Refining an antibody Fv against a Salegentibacter protein

The starting design is an antibody Fv that sits across helices and adjoining loops of a peptidoglycan-binding domain-containing protein from Salegentibacter. The target sequence may represent just one domain of that protein.

Target: MPTTKISFSKKILKRGDTGEDVVYLQDALKILDFDCGTSDGKFGPMTERALKEFQATNMDLAVTGIFDKDSRENMANVLNSD

Starting design: VH: EVQLVESGGGLIQPGGSLRLSCVVSGFTFKSLALSWIRQAPGKGLEWVSVITLDGDTKYADSVKGRFTISRDSSQNTLYLQMNSLRAEDTAVYYCARLRSDKNAWGQGTLVTVSS VL: DIQMTQSPSPLSASVGDRVTITCQASQDVEDLLNWYQQKPGKAPKLLIHDASKLKAGVPSRFSGSGSGTDFTFTISSLQPEDIATYYCQQFYSVSSTFGGGTKVEIK

Backbone model:
């Protein structure tokens, strides 16, 4: 079945950020089994930790807890792969 | 809860080949980074190989060029193809999910390389 | 790869003793470090994750501390059932390497 490719806003997201972009990141992390708690749109300690764990399981990502361009592209690629 | 079950171990002569399998259940395979870990008799745990979420692979220096990790998502199975086996490859081989609180291990499968 | 140096190995102690095991990483791994217990013939069992967080169901006599390169695992009062080999393991890198292990025995 064809599927819509998942993409993210080009915003860099980090601890302290809020908004719908953070909700989307939080939902994506949970799809990949990284626990960030409720998708509340608040980039808190749980979201930062979940993102660090995602980054640590990938060869090309720095473990920063910052949702930068490289992390965004890698996560989209993982979500869109078969 | 992810469950992992290894198979394919056995007795093989030096220079031989074996393929290990690890069947994954309890979660979708594409969402997992999985590793092979081995333990020689009476020795410690040694990381062998990983396949990442996006399908990249990495190997310990001791097995590079001889071992290949792969996965088949349609079968929920991780593989380790082991070629040019040596006596020092004798070990129990575990497949494992080496995450923080999402940690999981199989029970292991024994590979014995002996003439 | 990140080398994990674990000490002591082996370790003998009496029931009720405080047991301390250390693990040193060759580079900064933040707090992305696990501690395992392994008994003969069984797969390793996770006790402590993220350097200091006790896995649910693990007795409170087990604890961990540290970050960066220096980590400590403690059994506050050694019990007979704690005879096992203990390993640290970093997951900062995809090459998730282990310490050499510490075999704990009752003397």
């Amino acid at each position: 079945m064809p599927t819509t490719k998942i993409s993210f806003s080009k915003k860099i997201l980090k601890r302290g950020d809020t908004g719908e972009d953070v909700v989307y990141l939080q939902d994506a992390l949970k799809i990949l089994d990284f626990d960030c708690g409720t998708s509340d749109g608040k980039f808190g300690p749980m979201t930062e930790r979940a993102l660090k764990e995602f980054q640590a399981t990938n060869m090309d990502l720095a473990v920063t807890g910052i949702f930068d361009k490289d992390s965004r592209e890698n996560m989209a690629n993982v979500l869109n792969s078969d | 809860e992810v469950q992992l079950v290894e198979s394919g171990g056995g007795l093989i002569q030096p220079g031989g080949s074996l393929r290990l399998s690890c069947v994954v259940s309890g979660f979708t395979f594409k969402s997992l980074a999985l590793s092979w870990i081995r333990q020689a008799p009476g020795k410690g745990l040694e990381w062998v190989s990983v396949i990442t979420l996006d399908g990249d692979t990495k190997y310990a220096d001791s097995v590079k060029g001889r071992f290949t990790i792969s996965r088949d998502s349609s079968q929920n199975t991780l593989y380790l193809q082991m070629n040019s086996l040596r006596a020092e490859d004798t070990a129990v081989y575990y497949c494992a999910r080496l995450r923080s609180d999402k940690n999981a291990w199989g029970q292991g499968t024994l590979v014995t390389v002996s003439s | 790869d990140i080398q994990m140096t674990q000490s002591p190995s082996p370790l003998s102690a009496s029931v009720g003793d405080r047991v301390t095991i250390t693990c040193q990483a060759s580079q900064d791994v933040e707090d992305l470090l696990n501690w395992y217990q392994q008994k003969p013939g069984k797969a390793p069992k996770l006790l402590i994750h993220d350097a200091s967080k006790l896995k649910a169901g693990v007795p409170s006599r087990f604890s961990g501390s540290g970050s960066g390169t220096d980590f400590t695992f403690t059994i506050s009062s050694l019990q007979p059932e704690d005879i096992a080999t203990y390993y640290c393991q970093q997951f900062y890198s995809v090459s998730s390497t282990f310490g050499g292990g510490t075999k704990v025995e009752i003397k």

Binder residues are marked HC (heavy chain) or LC (light chain), and unmarked residues belong to the target. Numbering runs sequentially along each chain rather than following an antibody scheme. All structures and changes in binding described here are computed, not measured.

HC Arg97, Arg99 and Lys102, in CDR-H3, form salt bridges with the target's Asp33 and Glu53, while CDR-H2 rests against Phe34, Phe54 and Val78. LC Glu30, Asp31 and Asp50 pair with the target's Lys52 and Arg49, and CDR-L3 lies along Thr57 to Val63. This design is the current lead until a variant improves on it.

The first step is HC Lys30Ser + HC Asp54Asn. The lysine, in CDR-H1, hydrogen-bonds to the backbone of Ser81, and the aspartate, in CDR-H2, to Asn74. The pair leaves the predicted hold on the target tighter. HC Ser30 now hydrogen-bonds to Asp82, and HC Asn54 keeps the bond to Asn74. A neutral amide, able to both donate and accept hydrogen bonds, may suit that neighbor better, but neither substitution can be credited alone. Both are carried forward.

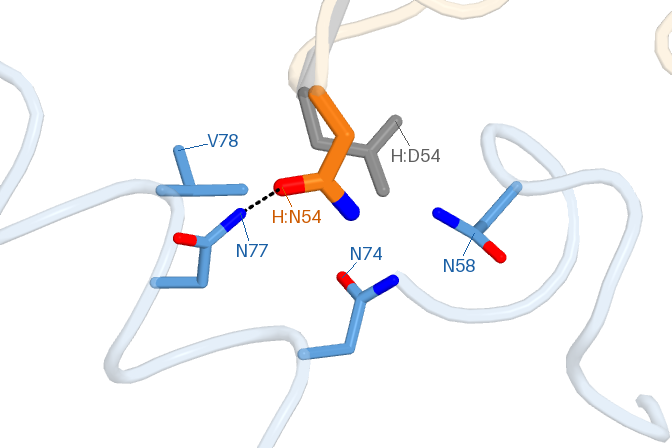
HC Asp54Asn near Asn58, Asn74, Asn77 and Val78, with the old side chain gray, the new one orange and target residues blue. These views use one predicted model apiece and draw its polar contacts as dashes; the text follows the consensus of the predictions, so the two can differ.

Step 2, HC Leu53Ile, alters the CDR-H2 residue that packs against Phe34, Phe54 and Val78. It makes predicted binding weaker. Isoleucine keeps only Val78, probably because branching closer to the backbone gives it the wrong shape to reach the aromatic rings. Leucine stays.

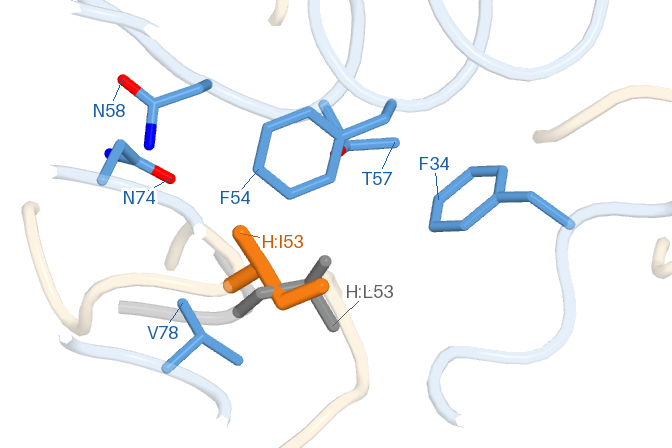
HC Leu53Ile with Phe34, Phe54 and Val78 among the surrounding target residues.

Step 3 is HC Phe27Arg + HC Arg99Ile + LC Ser93Asn. In the current lead, the CDR-H1 phenylalanine rests on Asp33, the arginine lies against Phe34 and Thr57 while pairing with Glu53, and the CDR-L3 serine grazes Ala56. The variant is predicted to engage the target more tightly. HC Arg27 adds a salt bridge to Asp33 and a hydrogen bond to the Ile31 backbone, while HC Lys102 loses its bridge to Asp33. HC Ile99 packs on Glu53 and Thr57, and LC Asn93 still only grazes Ala56. Either the new polar bonds or the more compact side chain in CDR-H3 could be responsible. All three substitutions enter the current lead.

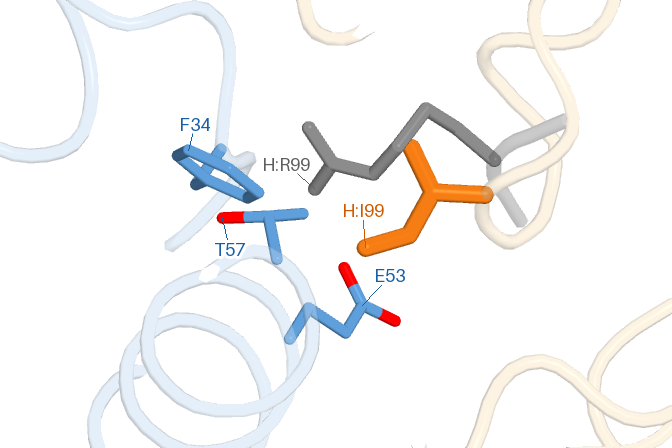
HC Arg99Ile beside Phe34, Glu53 and Thr57.

Step 4, HC Ser31Phe, enlarges a CDR-H1 residue that just brushes Leu32. Relative to the current lead, predicted binding persists essentially unchanged. The ring packs on Ile31, Leu32, Val78 and Leu79, but HC Arg27 loses its bond to the Ile31 backbone, so gain and loss may cancel. Serine is retained.

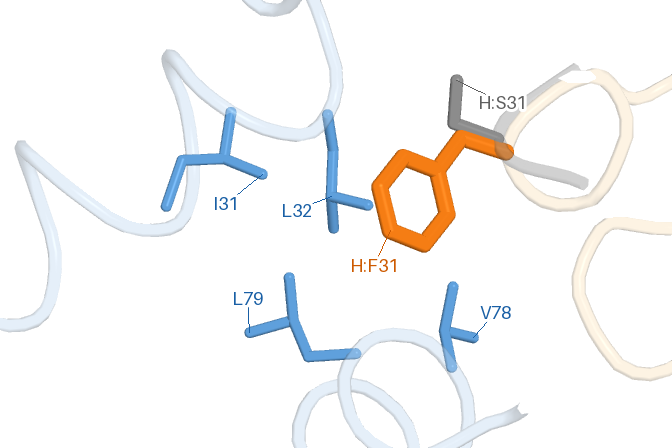
HC Ser31Phe with Ile31, Leu32, Val78 and Leu79.

Step 5, LC Asp50Lys, reverses the charge of a CDR-L2 residue that pairs with Arg49 but also lies near the acidic Glu53. It leaves the modelled hold much looser. The lysine presses against Arg49, replacing attraction with likely repulsion, and a restored bridge from HC Lys102 to Asp33 does not compensate. Arg49 appears to dictate the charge needed here, and aspartate stays.

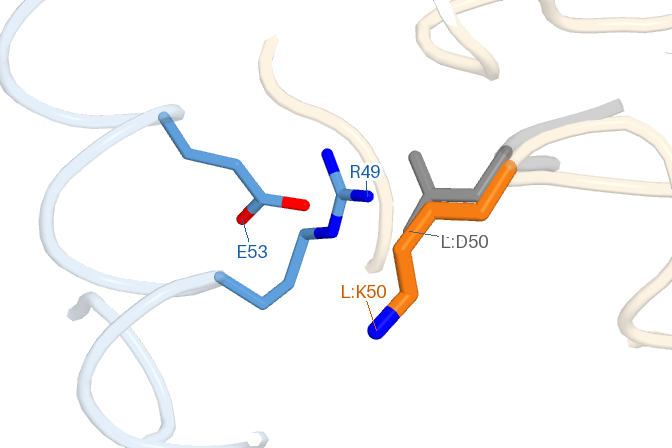
LC Asp50Lys next to Arg49 and Glu53.

Step 6 is LC Leu32Phe, in CDR-L1, where leucine makes only glancing contact with Arg49, Ala56 and Val63. It makes predicted binding stronger. The ring packs against all of these as well as Lys52 and Glu53, and LC Val94 gains a backbone-to-backbone hydrogen bond with Ala56. HC Ser100 loses a hydrogen bond to Glu53, while LC Lys53 no longer lies close to the like-charged Arg49. Long charged side chains have nonpolar stems, and a flat ring probably covers these better than leucine can. This variant becomes the current lead.

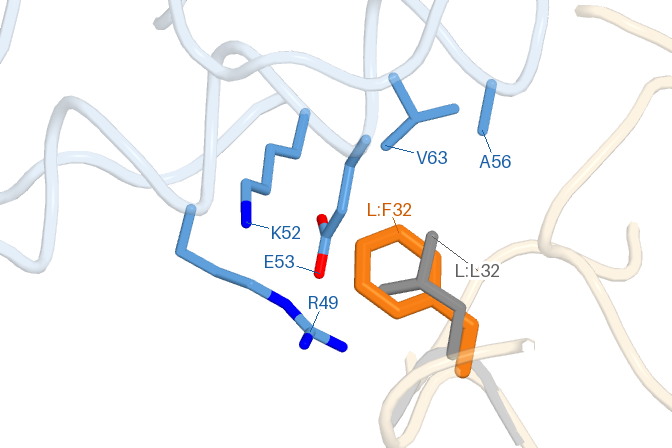
LC Leu32Phe with Arg49, Lys52, Glu53, Ala56 and Val63.

Step 7 is HC Ser100Leu + LC Phe91Ile + LC Asn93Tyr. The CDR-H3 serine skims Glu53, the CDR-L3 phenylalanine skims Arg49 and Ala56, and the asparagine skims Ala56. The variant is predicted to engage far less tightly than the current lead. HC Leu100 packs on Glu53, LC Ile91 loses Arg49, and LC Tyr93 finds no steady partner. CDR-H3 gains contacts with Asp33 and Phe34, but HC Ile99 leaves Thr57 and the LC Val94 backbone bond disappears. This suggests a shifted fit, and the set is discarded.

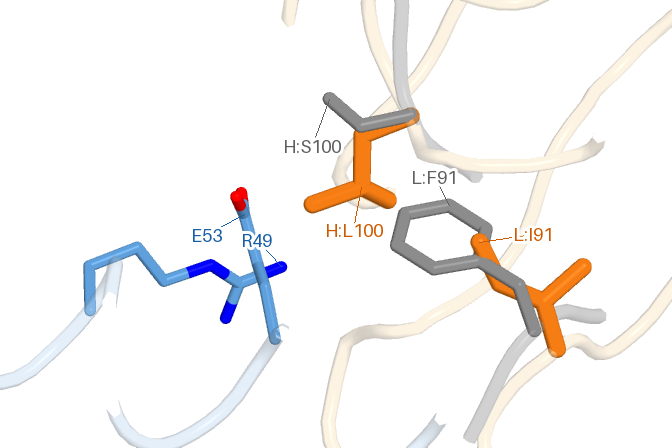
HC Ser100Leu and LC Phe91Ile near Arg49 and Glu53.

Step 8 is HC Asn54Val + HC Lys58Tyr + LC Val94Trp. The asparagine now bonds to Asn74 and Asn77 and touches Val78, the CDR-H2 lysine lies on Met59, and the valine packs along Thr57, Asn58 and Met59. Predicted binding deteriorates sharply. HC Val54 keeps only Val78, HC Tyr58 merely grazes Asp60, and LC Trp94 retains the backbone bond without the packing. A new bridge from HC Lys102 to Glu53 seems too little to offset these combined losses. None of the three is kept.

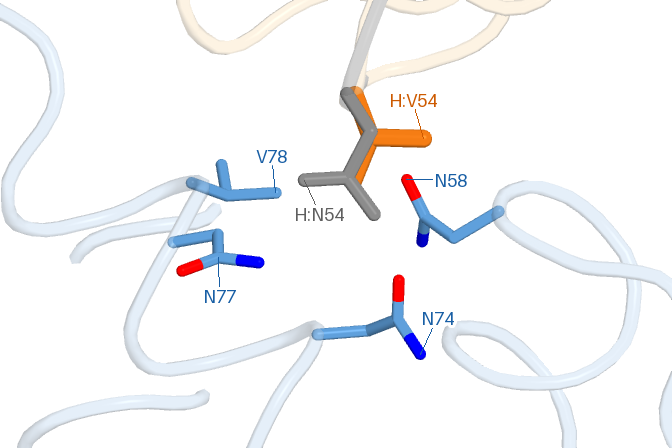
HC Asn54Val with Asn58, Asn74, Asn77 and Val78.

Step 9, HC Ser30Asn + HC Ser100Tyr, replaces serines that now lightly touch Asp82 and Glu53, respectively. It leaves the predicted hold far looser. The asparagine brushes Ser81 and Asp82, the tyrosine packs on Glu53, and HC Lys102 regains its Asp33 bridge, but the LC Val94 backbone bond is lost again. The resemblance to step 7 suggests that bulk at HC 100 disturbs the fit, although neither step isolates it. Both serines remain.

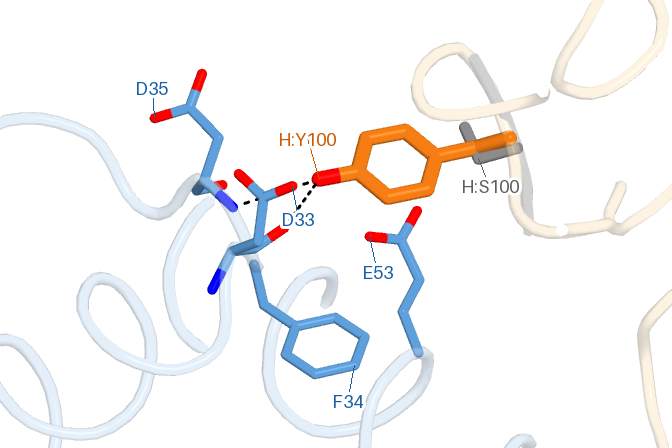
HC Ser100Tyr with Asp33, Phe34, Asp35 and Glu53.

Step 10, HC Ser30Asp, changes only the serine that grazes Asp82. It makes predicted binding no different to speak of. The aspartate sits near a like charge, but Asp82 ends the target chain, where solvent and mobility may soften the repulsion. The current lead stands.

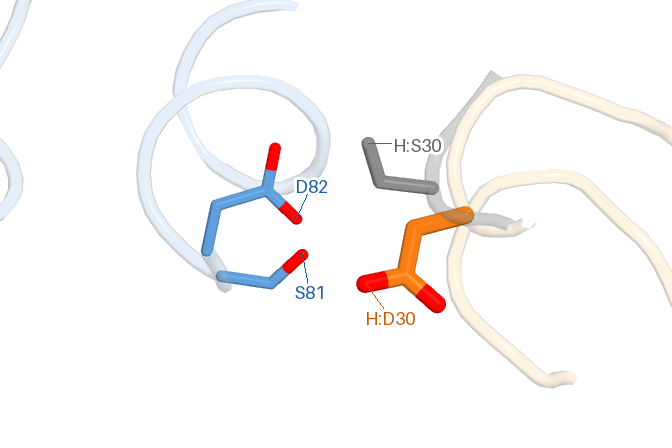
HC Ser30Asp near Ser81 and Asp82.

Step 11 is LC Asp31Glu + LC Asn93Asp. The CDR-L1 aspartate pairs with Arg49, and the asparagine grazes Ala56. The variant is predicted to engage less tightly. Both contacts survive, but the LC Val94 backbone bond does not. Either the longer acid or the added charge may nudge CDR-L3 out of position, and the pair is dropped.

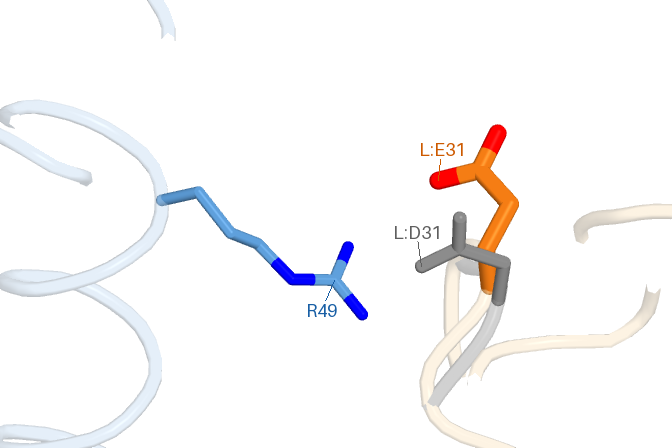
LC Asp31Glu beside Arg49.

Step 12, HC Arg27Phe + HC Ser30Gly, removes the arginine bonded to Asp33 and the Ile31 backbone, along with the serine near Asp82. Relative to the current lead, modelled binding is about the same. The phenylalanine only packs on Asp33, and the glycine has no steady contact. The arginine's bonds therefore seem dispensable, which hints that the gain in step 3 arose elsewhere. The lead is unchanged.

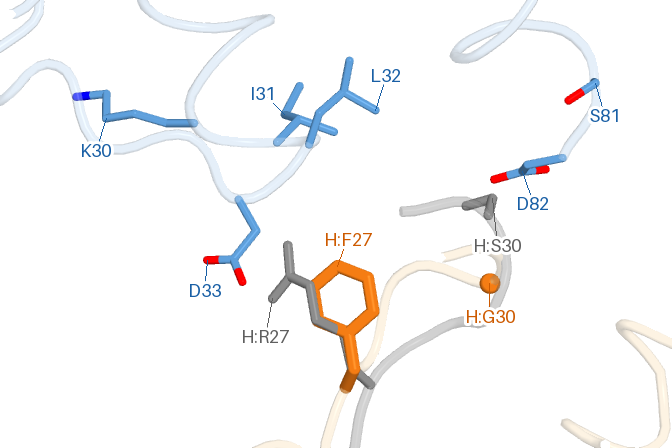
HC Arg27Phe and HC Ser30Gly with Ile31, Asp33, Ser81 and Asp82 among the nearby target residues.

Step 13, HC Phe29Tyr, concerns a CDR-H1 residue with no steady target contact. It leaves the predicted hold much as it was. Tyrosine finds no partner either, so its hydroxyl presumably has nothing to offer the interface. Phenylalanine stays.

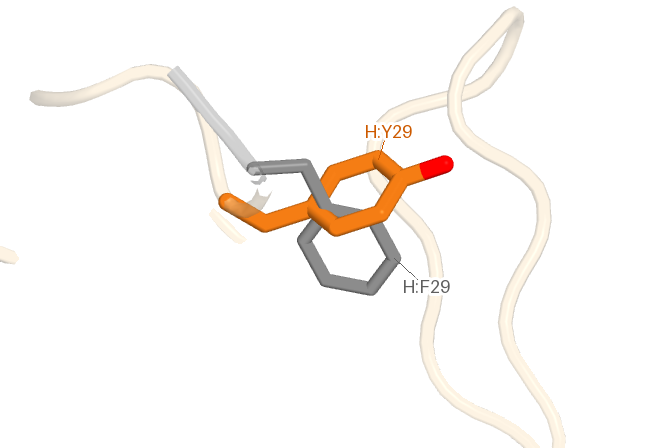
HC Phe29Tyr, with no target residue near enough to be drawn.

Step 14, LC Phe91Leu, replaces the ring that skims Arg49 and Ala56. It makes predicted binding weaker. Leucine brushes only Ala56, HC Ile99 moves from Thr57 to Phe34, HC Ser100 bonds to Glu53 again, and the LC Val94 backbone bond is lost. Despite its light contacts, the ring may brace neighboring loops, and it is retained.

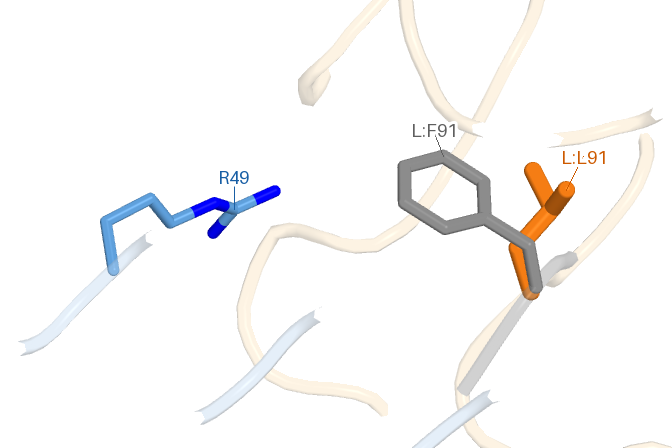
LC Phe91Leu near Arg49.

Step 15, HC Leu53Phe, returns to the leucine set against Phe34, Phe54 and Val78. The variant is predicted to engage less tightly than the current lead. Phenylalanine reaches the same partners, but the adjacent HC Asn54 loses its bond to Asn74, perhaps because the ring displaces the loop. With step 2, this suggests that shape matters beyond hydrophobicity. Leucine stays again.

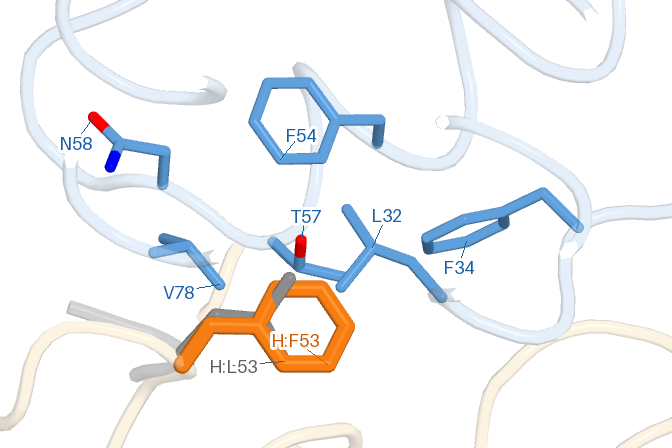
HC Leu53Phe with target residues including Phe34, Phe54 and Val78.

Step 16 is HC Lys58Val + HC Lys102His + LC Phe32Gln. The lysines rest on Met59 and Asp33, respectively, and the ring spans Arg49, Lys52, Glu53, Ala56 and Val63. Predicted binding deteriorates greatly. The variant cannot be placed on the target with confidence, so its contacts are unknown. Losing the ring is a plausible cause, but the other substitutions may contribute, and all are discarded.

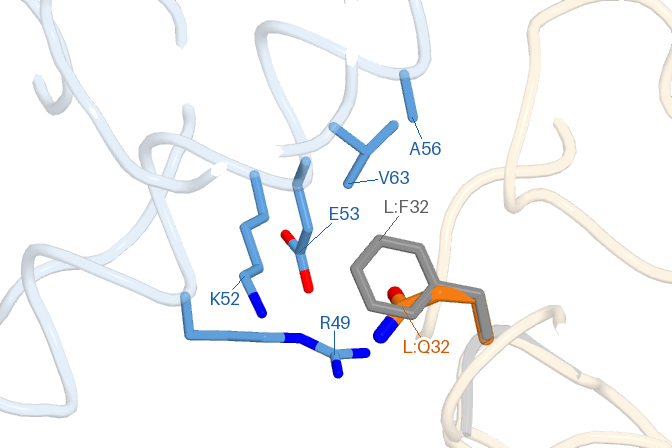
LC Phe32Gln, laid onto the earlier design's pose, with Arg49, Lys52, Glu53, Ala56 and Val63.

Step 17, HC Arg27Phe + LC Phe91Leu, replaces the arginine at Ile31 and Asp33 and the ring at Arg49 and Ala56. It leaves the predicted hold looser. HC Phe27 merely packs on Asp33 and LC Leu91 loses Arg49, while CDR-H3 gains contacts with Asp33, Phe34 and Glu53. Steps 12 and 14 point to the leucine as the likelier cause. Neither substitution is kept.

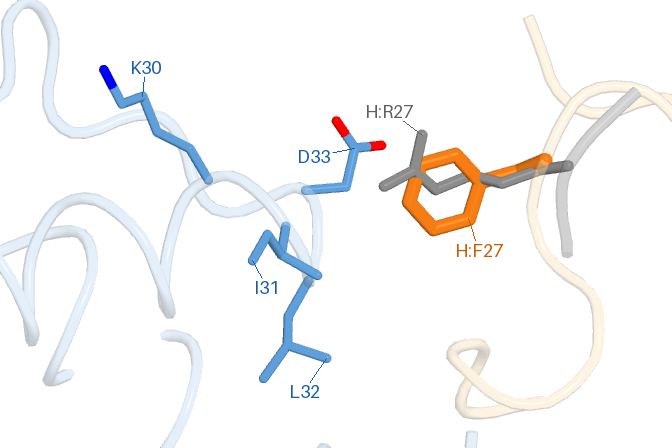
HC Arg27Phe with Lys30, Ile31, Leu32 and Asp33.

The best design is the one from step 6, carrying HC Phe27Arg + HC Lys30Ser + HC Asp54Asn + HC Arg99Ile + LC Leu32Phe + LC Ser93Asn. It is predicted to bind far better than the start, with a confidently modelled interface.

Final design: VH: EVQLVESGGGLIQPGGSLRLSCVVSGRTFSSLALSWIRQAPGKGLEWVSVITLNGDTKYADSVKGRFTISRDSSQNTLYLQMNSLRAEDTAVYYCARLISDKNAWGQGTLVTVSS VL: DIQMTQSPSPLSASVGDRVTITCQASQDVEDFLNWYQQKPGKAPKLLIHDASKLKAGVPSRFSGSGSGTDFTFTISSLQPEDIATYYCQQFYNVSSTFGGGTKVEIK

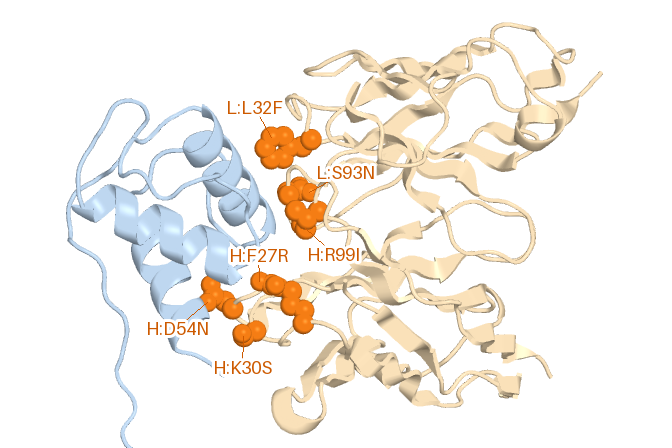
The final complex, with the target pale blue, the binder pale orange and the side chains that differ from the start as orange spheres.

Against this target, the predictions favor an aromatic ring at LC 32 across the helix from Arg49 to Ala56, supported by phenylalanine at LC 91. They favor acids facing Arg49 and Lys52, especially aspartate at LC 50, and leucine at HC 53 against Phe34, Phe54 and Val78. The best design also places an amide at HC 54 toward Asn74 and Asn77, isoleucine at HC 99 on Thr57, and basic residues around Asp33. HC Lys58 and LC Val94 cover Met59, with the valine's backbone bonded to Ala56. HC 27 and 29 to 31 appear comparatively tolerant.

The predictions disfavor a positive charge opposite Arg49, isoleucine or phenylalanine at HC 53, and an aliphatic replacement at LC 91. On evidence from combined substitutions only, they also caution against bulk at HC 100 or LC 94 and against a polar residue at LC 32.